The target is an IPExxxVDY family protein from Flavobacteriaceae.

Target sequence: MELIDVMVFIPSFSKDKLICFKEKFLQGYISSDEFYESPKYSLPVLFETENFPEMWNYVLDKQGRSFTFYFENTNKIFCPKAAIQVNIDGSICLVLSVVDLDCAEEYESKLKNSFPDDKCVTSYSYFMPSSREDFYKSL

Starting minibinder: MTKDELREKLKNAFISEGLEDPDPVVEMIMDMIDDPDKPPSSELLKISHEFGSEAGRIVREYRKSQ

Backbone model:
Amino acid sequence: MELIDVMVFIPSFSKDKLICFKEKFLQGYISSDEFYESPKYSLPVLFETENFPEMWNYVLDKQGRSFTFYFENTNKIFCPKAAIQVNIDGSICLVLSVVDLDCAEEYESKLKNSFPDDKCVTSYSYFMPSSREDFYKSL
Amino acid sequence: MTKDELREKLKNAFISEGLEDPDPVVEMIMDMIDDPDKPPSSELLKISHEFGSEAGRIVREYRKSQ
């Protein structure tokens, strides 16, 4: 699997931008996880569910916990995977994973049109910074 | 389940899902179990998504045993 990640980094938490990305770019995508928990791996768990909408609403309403949603759509052969990461500091990574450089350029343009004030980065290696500090260091 | 048992089960789970070198990832998870305020790195989250479905189940089992 040699997908290229096109990422928009949103430095301040925005429920509206999360909803916008999901509505505009993730139509027909399904969550690839079967169980959701926050926090991951730690004791004790604060919230857990098998229901994607419940965890989505929890993340939209709660800050101070990191969480990453993974999505896939087998009908989108050129952009089969996506992710949304909300970081502890409230920053957000919006990711579309595409099959080649031509697709990366197309999707980068689409993302810049929808998120014109936010930085868009294309990476051939996994890159979802876990904080504003980590993102700015990577530039 | 003890922490030693947890560590061994996590190693075996990552190996069974195809992760070639599980020790660094397993130690990250063991450190997080003792420090709930420590945020997971982006690398841990990626590896967990790709190789860690069984590891997630094992951690939930460990929590129930505590």

Every structure and binding outcome here comes from prediction, and nothing has been measured.

What happens when binder Met32 goes to Tyr and Tyr62 to Arg?

Prediction: This variant is a poorer predicted binder. Originally, Met32 in helix 2 only grazes target Lys40, Tyr41 and Ser42, while Tyr62 in helix 3 brushes target Leu43. The variant cannot be placed reliably, so its contacts offer no explanation. The starting design remains the template, the best design so far, on which new edits are made.

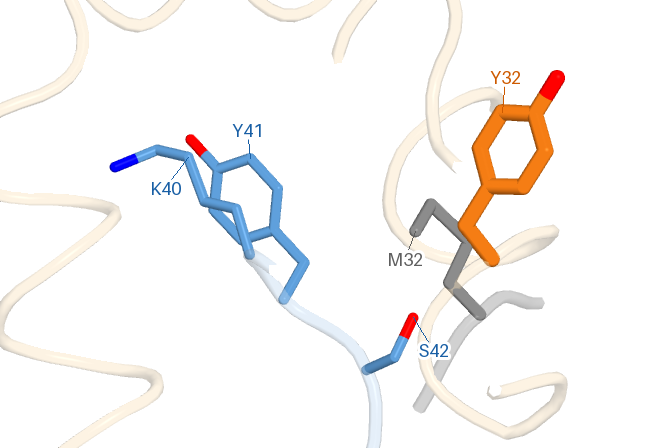
Met32 to Tyr beside target Lys40, Tyr41 and Ser42, with the old side chain gray, the new one orange and target residues blue. The close-ups each come from a single predicted structure, whose polar contacts are dashed; a bond that most other predictions lack is treated as absent in the text.

How about Ser53 to Asn and Gly56 to Gln, both in helix 3?

Prediction: Computed binding goes up sharply. Gly56 has no side chain to offer, whereas Gln56 reaches out and hydrogen bonds to the backbone of target Phe35. Asn53 just skims target Glu34. Elsewhere, binder Asp37 gains a salt bridge with target Arg65, although some other contacts lapse. Added reach at position 56 plausibly helps, but the edits arrive together, and both enter the template.

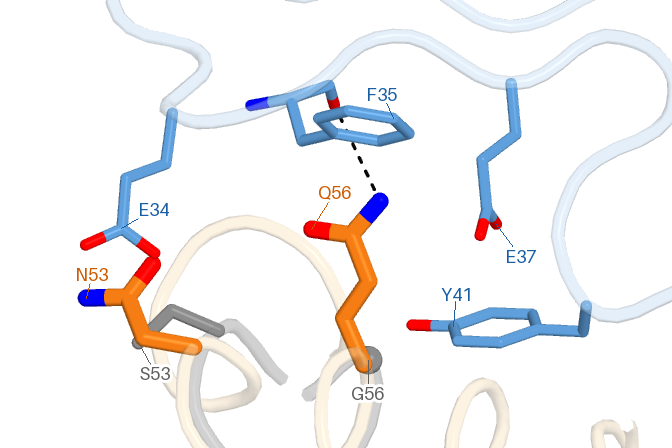
Gly56 to Gln and Ser53 to Asn, with target Glu34, Phe35, Glu37 and Tyr41.

What does Pro39 to Gln in the loop do, together with Ala55 to Ser in helix 3?

Prediction: The pair is expected to enhance affinity. Proline makes only glancing contact, but Gln39 lies against target Asn87, Ile88 and Ser130, hydrogen bonding to Ser66, Asn87 and the Ile88 backbone. Ser55 adds a hydrogen bond to target Tyr41. Both edits put polar groups where the target seems to have partners available, and both are kept.

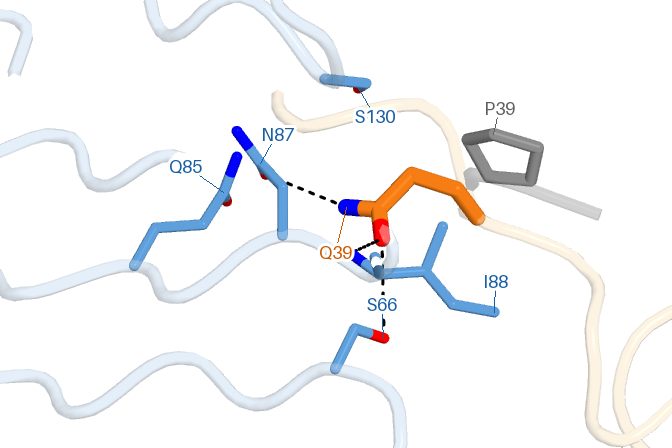
Pro39 to Gln among target Ser66, Asn87, Ile88 and Ser130.

What if Met32 goes to Phe and the new Gln39 to Glu?

Prediction: The variant is predicted to bind far worse. Phe32 still meets target Tyr41 but gives up methionine's contact with Lys40. Glu39 forms a salt bridge with target Arg65 while losing its hydrogen bonds to Asn87 and Ile88. Binder Asp37 loses its own bridge to that arginine, suggesting that the two acids compete for one partner.

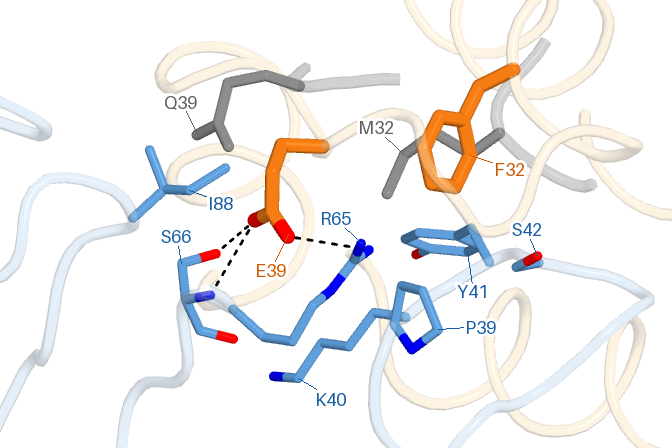
Gln39 to Glu and Met32 to Phe near target Lys40, Tyr41, Arg65 and Ile88, with the old binder laid onto the new pose.

How does the binder fare with Asp37 to Met and, at its C-terminus, Gln66 to Phe?

Prediction: Computed binding drops steeply. Uncharged Met37 cannot preserve the loop's salt bridge with target Arg65, and Phe66 simply rests on target Leu43 as glutamine does. Binder Ile33 also loses its backbone hydrogen bond to that leucine. The missing charge pair is a likely contributor.

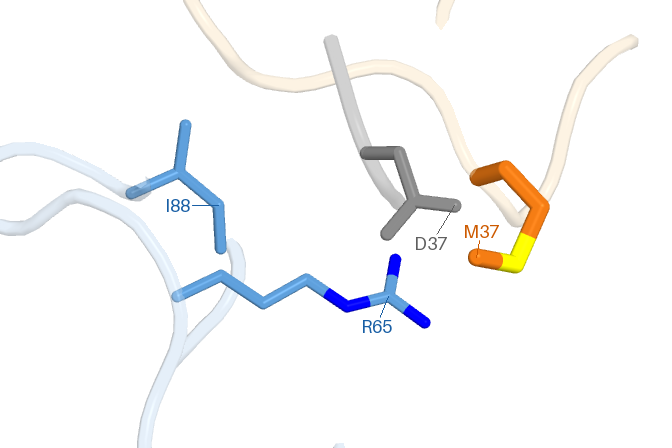
Asp37 to Met next to target Arg65 and Ile88.

What comes of Ile33 to Leu in helix 2 and Lys46 to Phe in helix 3?

Prediction: These edits are expected to reduce affinity greatly. Leu33 keeps the backbone hydrogen bond to target Leu43, but its side chain shifts from target Tyr41 to Leu43. Phe46 stays against target Tyr126 yet loses both packing and a backbone hydrogen bond with Tyr70. Each edit withdraws from a target tyrosine, and either could be costly.

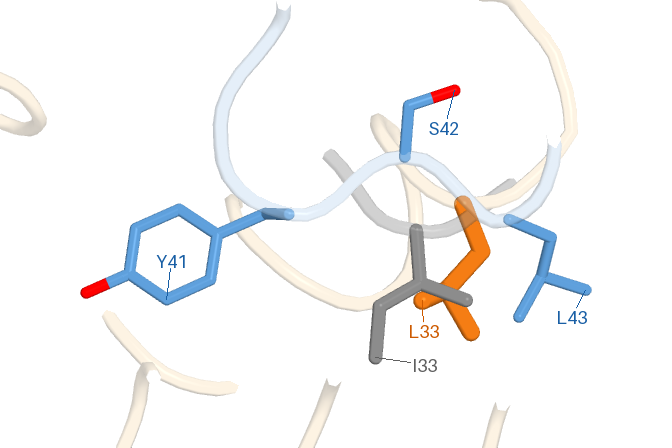
Ile33 to Leu alongside target Tyr41, Ser42 and Leu43.

And Pro36 to Glu in the loop, with Arg60 to Met in helix 3?

Prediction: This is a much poorer predicted binder. The contacts do not readily explain it: Glu36 gains a salt bridge with target Arg65, Met60 still leans on target Phe35, and binder His49 loses a hydrogen bond to target Ser32. One possibility is that proline's rigid ring helps hold the loop in shape.

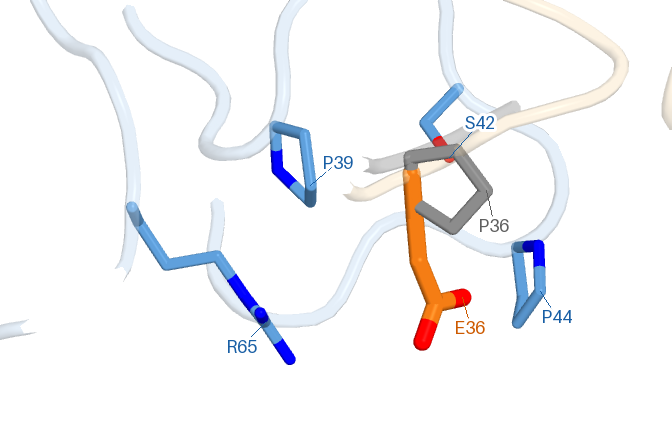
Pro36 to Glu with target Pro39, Ser42, Pro44 and Arg65.

What is the effect of Ile29 to Ala in helix 2 plus Lys46 to Arg?

Prediction: Computed binding is about the same, and the template stays. Even the small Ala29 still touches target Tyr41. Arg46 reproduces lysine's contacts with target Tyr70 and Tyr126, including those that phenylalanine loses, so a long, positive side chain appears to suit this position.

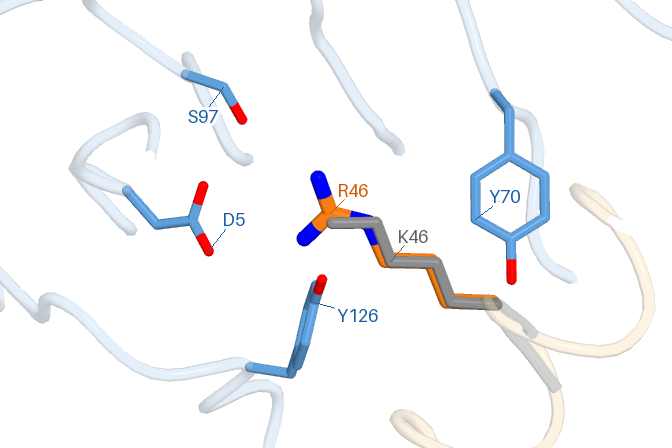
Lys46 to Arg near target Tyr70 and Tyr126.

What about Ser42 to Arg and Arg63 to Glu, at opposite ends of helix 3?

Prediction: The variant is predicted to bind much worse, and it finds no dependable arrangement on the target. In the template, binder Ser42 hydrogen bonds to target Gln85 and the Met128 backbone, while Arg63 pairs with target Glu37. Arginine may be too bulky for the first site, and glutamate would set acid against acid at the second.

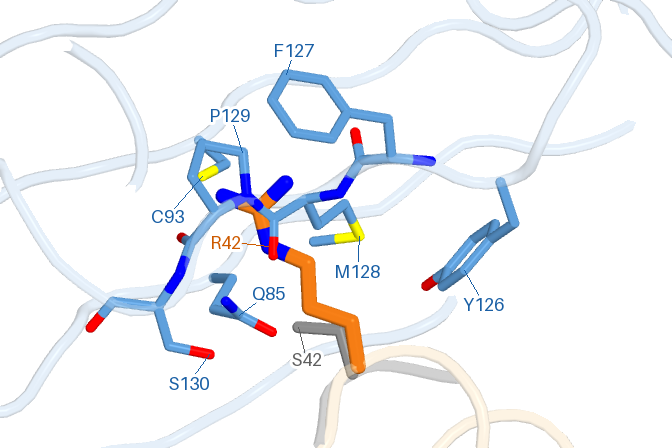
Ser42 to Arg near target Gln85, Phe127 and Met128, with the variant laid onto the earlier design's pose.

How do the helix 3 neighbors respond to Ser48 to Asp and His49 to Gln?

Prediction: Computed binding goes up. Asp48 retains serine's hydrogen bond to target Tyr41 and adds a salt bridge with Lys40 and contact with Tyr70. Gln49 stays on target Tyr70 but lacks histidine's hydrogen bonds to Ser32 and Asp33. Binder Glu50 also picks up target Lys81. Better charge matching may outweigh the losses, and the template takes both edits.

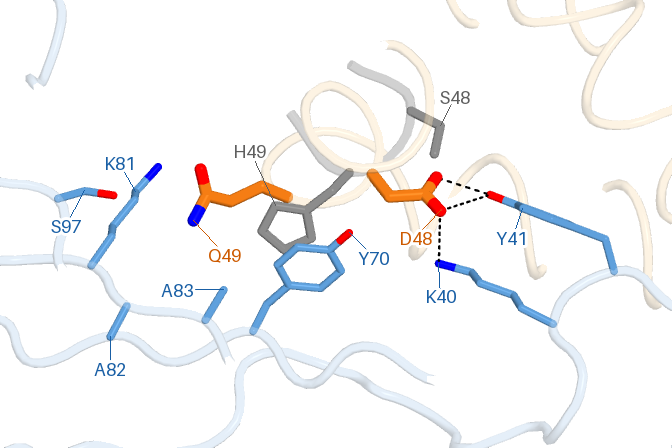
His49 to Gln and Ser48 to Asp near target Lys40, Tyr41, Tyr70 and Lys81, with the old binder laid onto the new pose.

Along the same helix, what follows from Gln49 to Lys and Arg57 to Met?

Prediction: Expected affinity falls a long way. Lys49 finds a salt bridge with target Asp5, but Met57 abandons arginine's bridge with target Glu34 and makes no lasting contact. Binder Glu50 and Asn53 also let go of target Lys81 and Ser32, respectively. The new charge pair apparently cannot compensate.

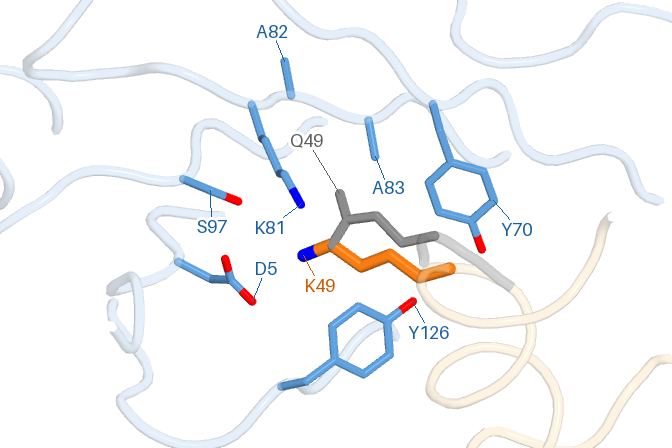
Gln49 to Lys among target Asp5, Tyr70, Lys81 and Tyr126.

What if Asp48 goes to Ile and Arg63 to Ala?

Prediction: The result is a far poorer predicted binder. Its placement is too uncertain for new contacts to be read. Nonpolar side chains cannot replace the salt bridges from Asp48 to target Lys40 and from Arg63 to target Glu37, which may explain the loss.

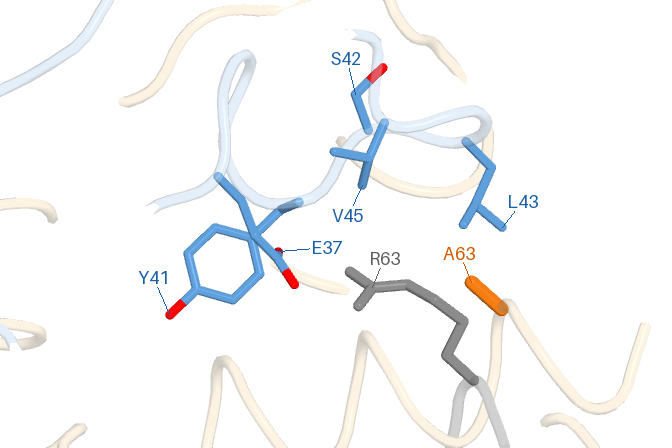
Arg63 to Ala with target Glu37, Ser42, Leu43 and Val45.

How does Pro36 to Trp work out alongside Ser42 to His?

Prediction: Computed binding goes down heavily, and no trustworthy complex emerges. The template's Pro36 sits against target Arg65, and its Ser42 bonds to the backbone of target Met128. Aromatic rings may not fit where these compact residues do, though neither edit can be singled out.

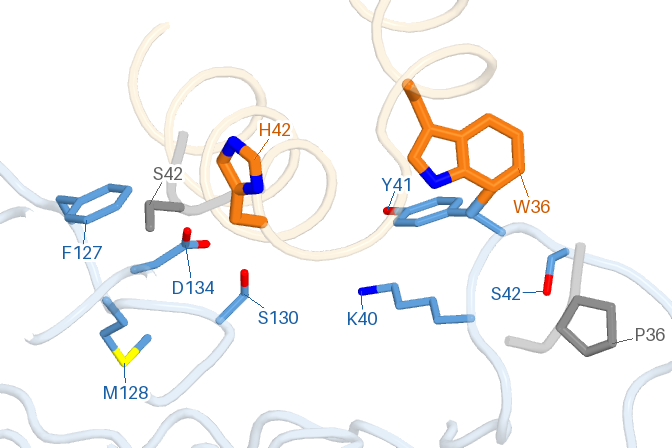
Ser42 to His and Pro36 to Trp, with target Lys40, Tyr41, Phe127 and Met128.

What happens when Gln56 to Tyr accompanies Arg63 to Ala?

Prediction: This pair is expected to reduce affinity severely. Tyr56 still contacts target Phe35 but loses glutamine's hydrogen bonds and its packing against Glu37 and Lys40. Ala63 reaches target Leu43, without arginine's salt bridge to Glu37 or its bond to the target's Ser42 backbone. Both edits thus retreat from target Glu37, a plausible shared cost.

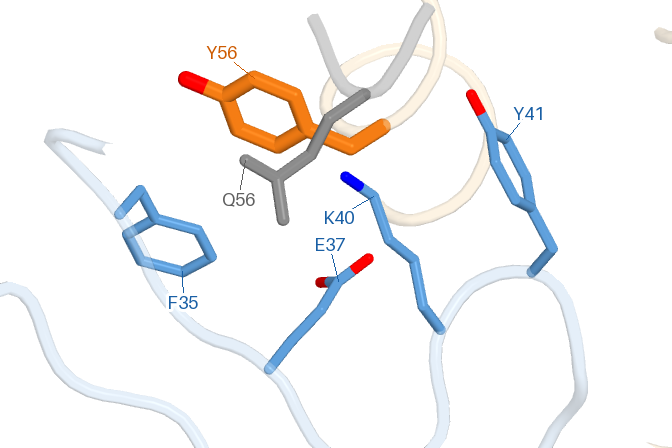
Gln56 to Tyr beside target Phe35, Glu37, Lys40 and Tyr41.

What about combining Pro36 to Glu with Asp48 to Phe?

Prediction: The variant is predicted to bind far worse, with no reliable position on the target. Phenylalanine can supply neither aspartate's charge for target Lys40 nor its side-chain hydrogen bond to Tyr41. Replacing binder Pro36 again coincides with a large drop, but its share is unknown.

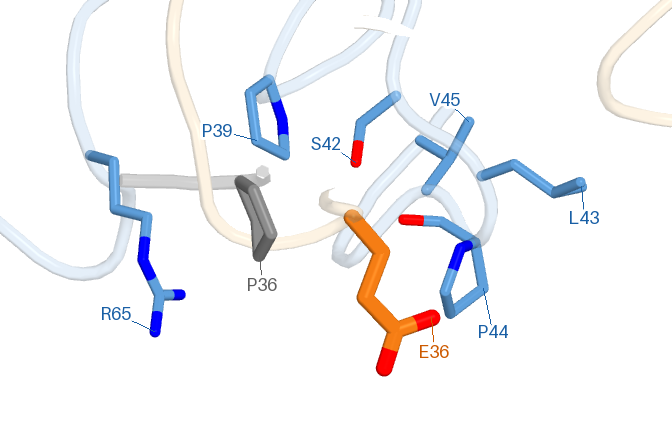
Pro36 to Glu near target Pro44 and Arg65, with the variant laid onto the earlier design's pose.

Where do Ser42 to Asn and Glu50 to Met lead?

Prediction: Expected affinity is essentially unchanged, so neither edit is adopted. Asn42 preserves the hydrogen bond to the backbone of target Met128 and also touches Phe127, suggesting that a small polar residue suffices here. Met50 gives up the salt bridge with target Lys81, which is either dispensable or offset by the other edit.

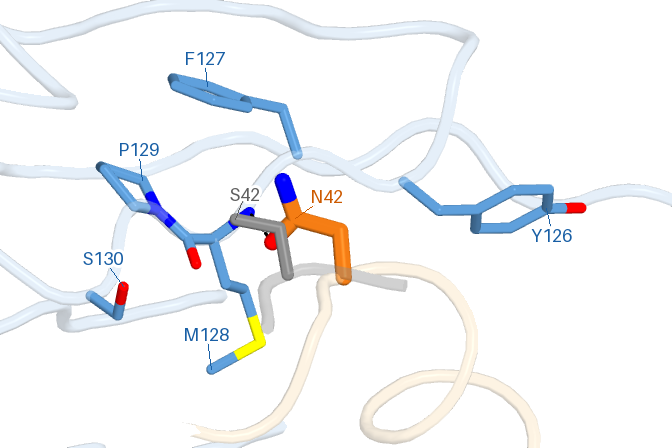
Ser42 to Asn along target Tyr126 through Ser130.

How do Leu44 to Phe and Gln56 to Leu, both in helix 3, affect the design?

Prediction: They make a better predicted binder. Phe44 takes over leucine's contact with target Tyr41. Leu56 forgoes glutamine's hydrogen bonds but nestles among target Phe35, Glu37, Lys40 and Tyr41. Since tyrosine here engages only Phe35, a snug fit may matter more than polarity at position 56, though Phe44 could also account for the gain. Both edits join the template.

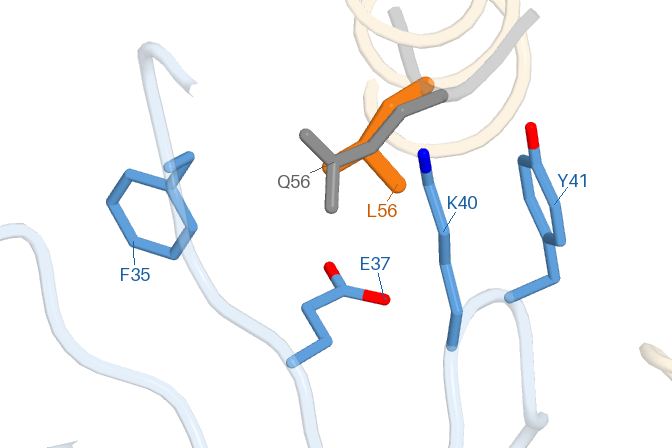
Gln56 to Leu among target Phe35, Glu37, Lys40 and Tyr41.

What does Met32 to Asp do when paired with Asp37 to Met?

Prediction: Computed binding falls sharply. Met37 again forfeits the salt bridge with target Arg65. Asp32 remains against target Tyr41, but binder Phe44 loses its packing on that ring and binder Asp48 its hydrogen bond. A charge among the tyrosine's hydrophobic neighbors may unsettle them.

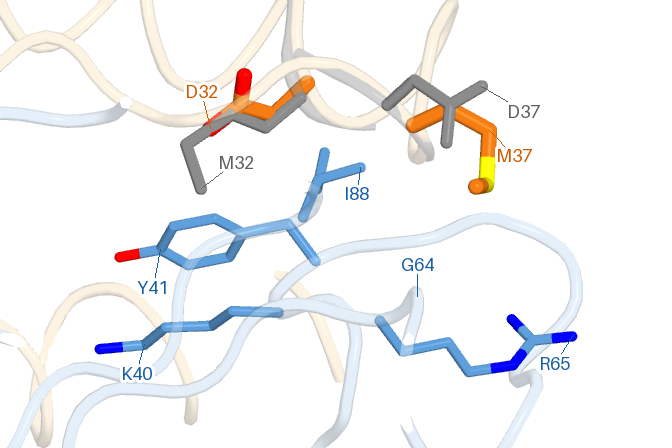
Met32 to Asp and Asp37 to Met, with target Lys40, Tyr41, Arg65 and Ile88.

The best design overall carries Pro39 to Gln, Leu44 to Phe, Ser48 to Asp, His49 to Gln, Ser53 to Asn, Ala55 to Ser and Gly56 to Leu. It is predicted to bind far better than the starting minibinder, through a confidently modelled interface.

Final sequence: MTKDELREKLKNAFISEGLEDPDPVVEMIMDMIDDPDKQPSSEFLKIDQEFGNESLRIVREYRKSQ

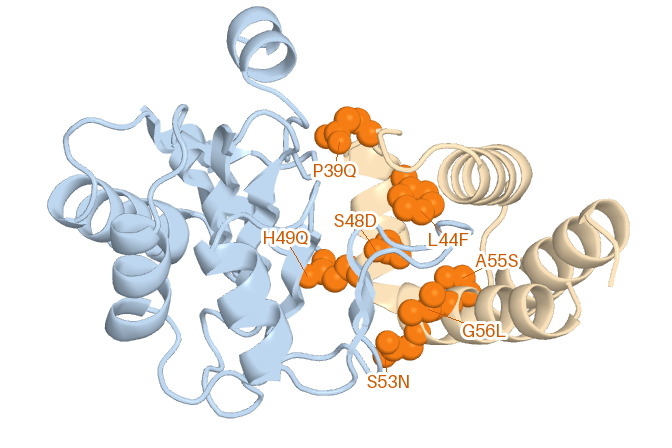
The final complex, with the target pale blue, the binder pale orange and side chains that differ from the start as orange spheres.

The predictions favor a binder that surrounds target Tyr41, using nonpolar side chains at binder positions 29, 32, 33, 44, 56 and 59 and hydrogen bonds from Asp48 and Ser55. Around that center, they favor complementary charges: binder Asp37 for target Arg65, Asp48 for target Lys40, Arg57 for target Glu34, and Arg60 and Arg63 for target Glu37. They also favor a neutral glutamine at 39 beside target Ile88, a small polar residue at 42 for the backbone of target Met128, and lysine or arginine at 46 against target Tyr126.

Because the edits come in pairs, these individual preferences are inferences. Still, the predictions argue against removing the charges at binder positions 37, 48, 57 and 63, replacing Pro36, or putting bulky residues at 42. Every variant that replaces Met32 also loses computed binding. A new salt bridge is no guarantee of a predicted gain, so check which existing contacts disappear when it forms.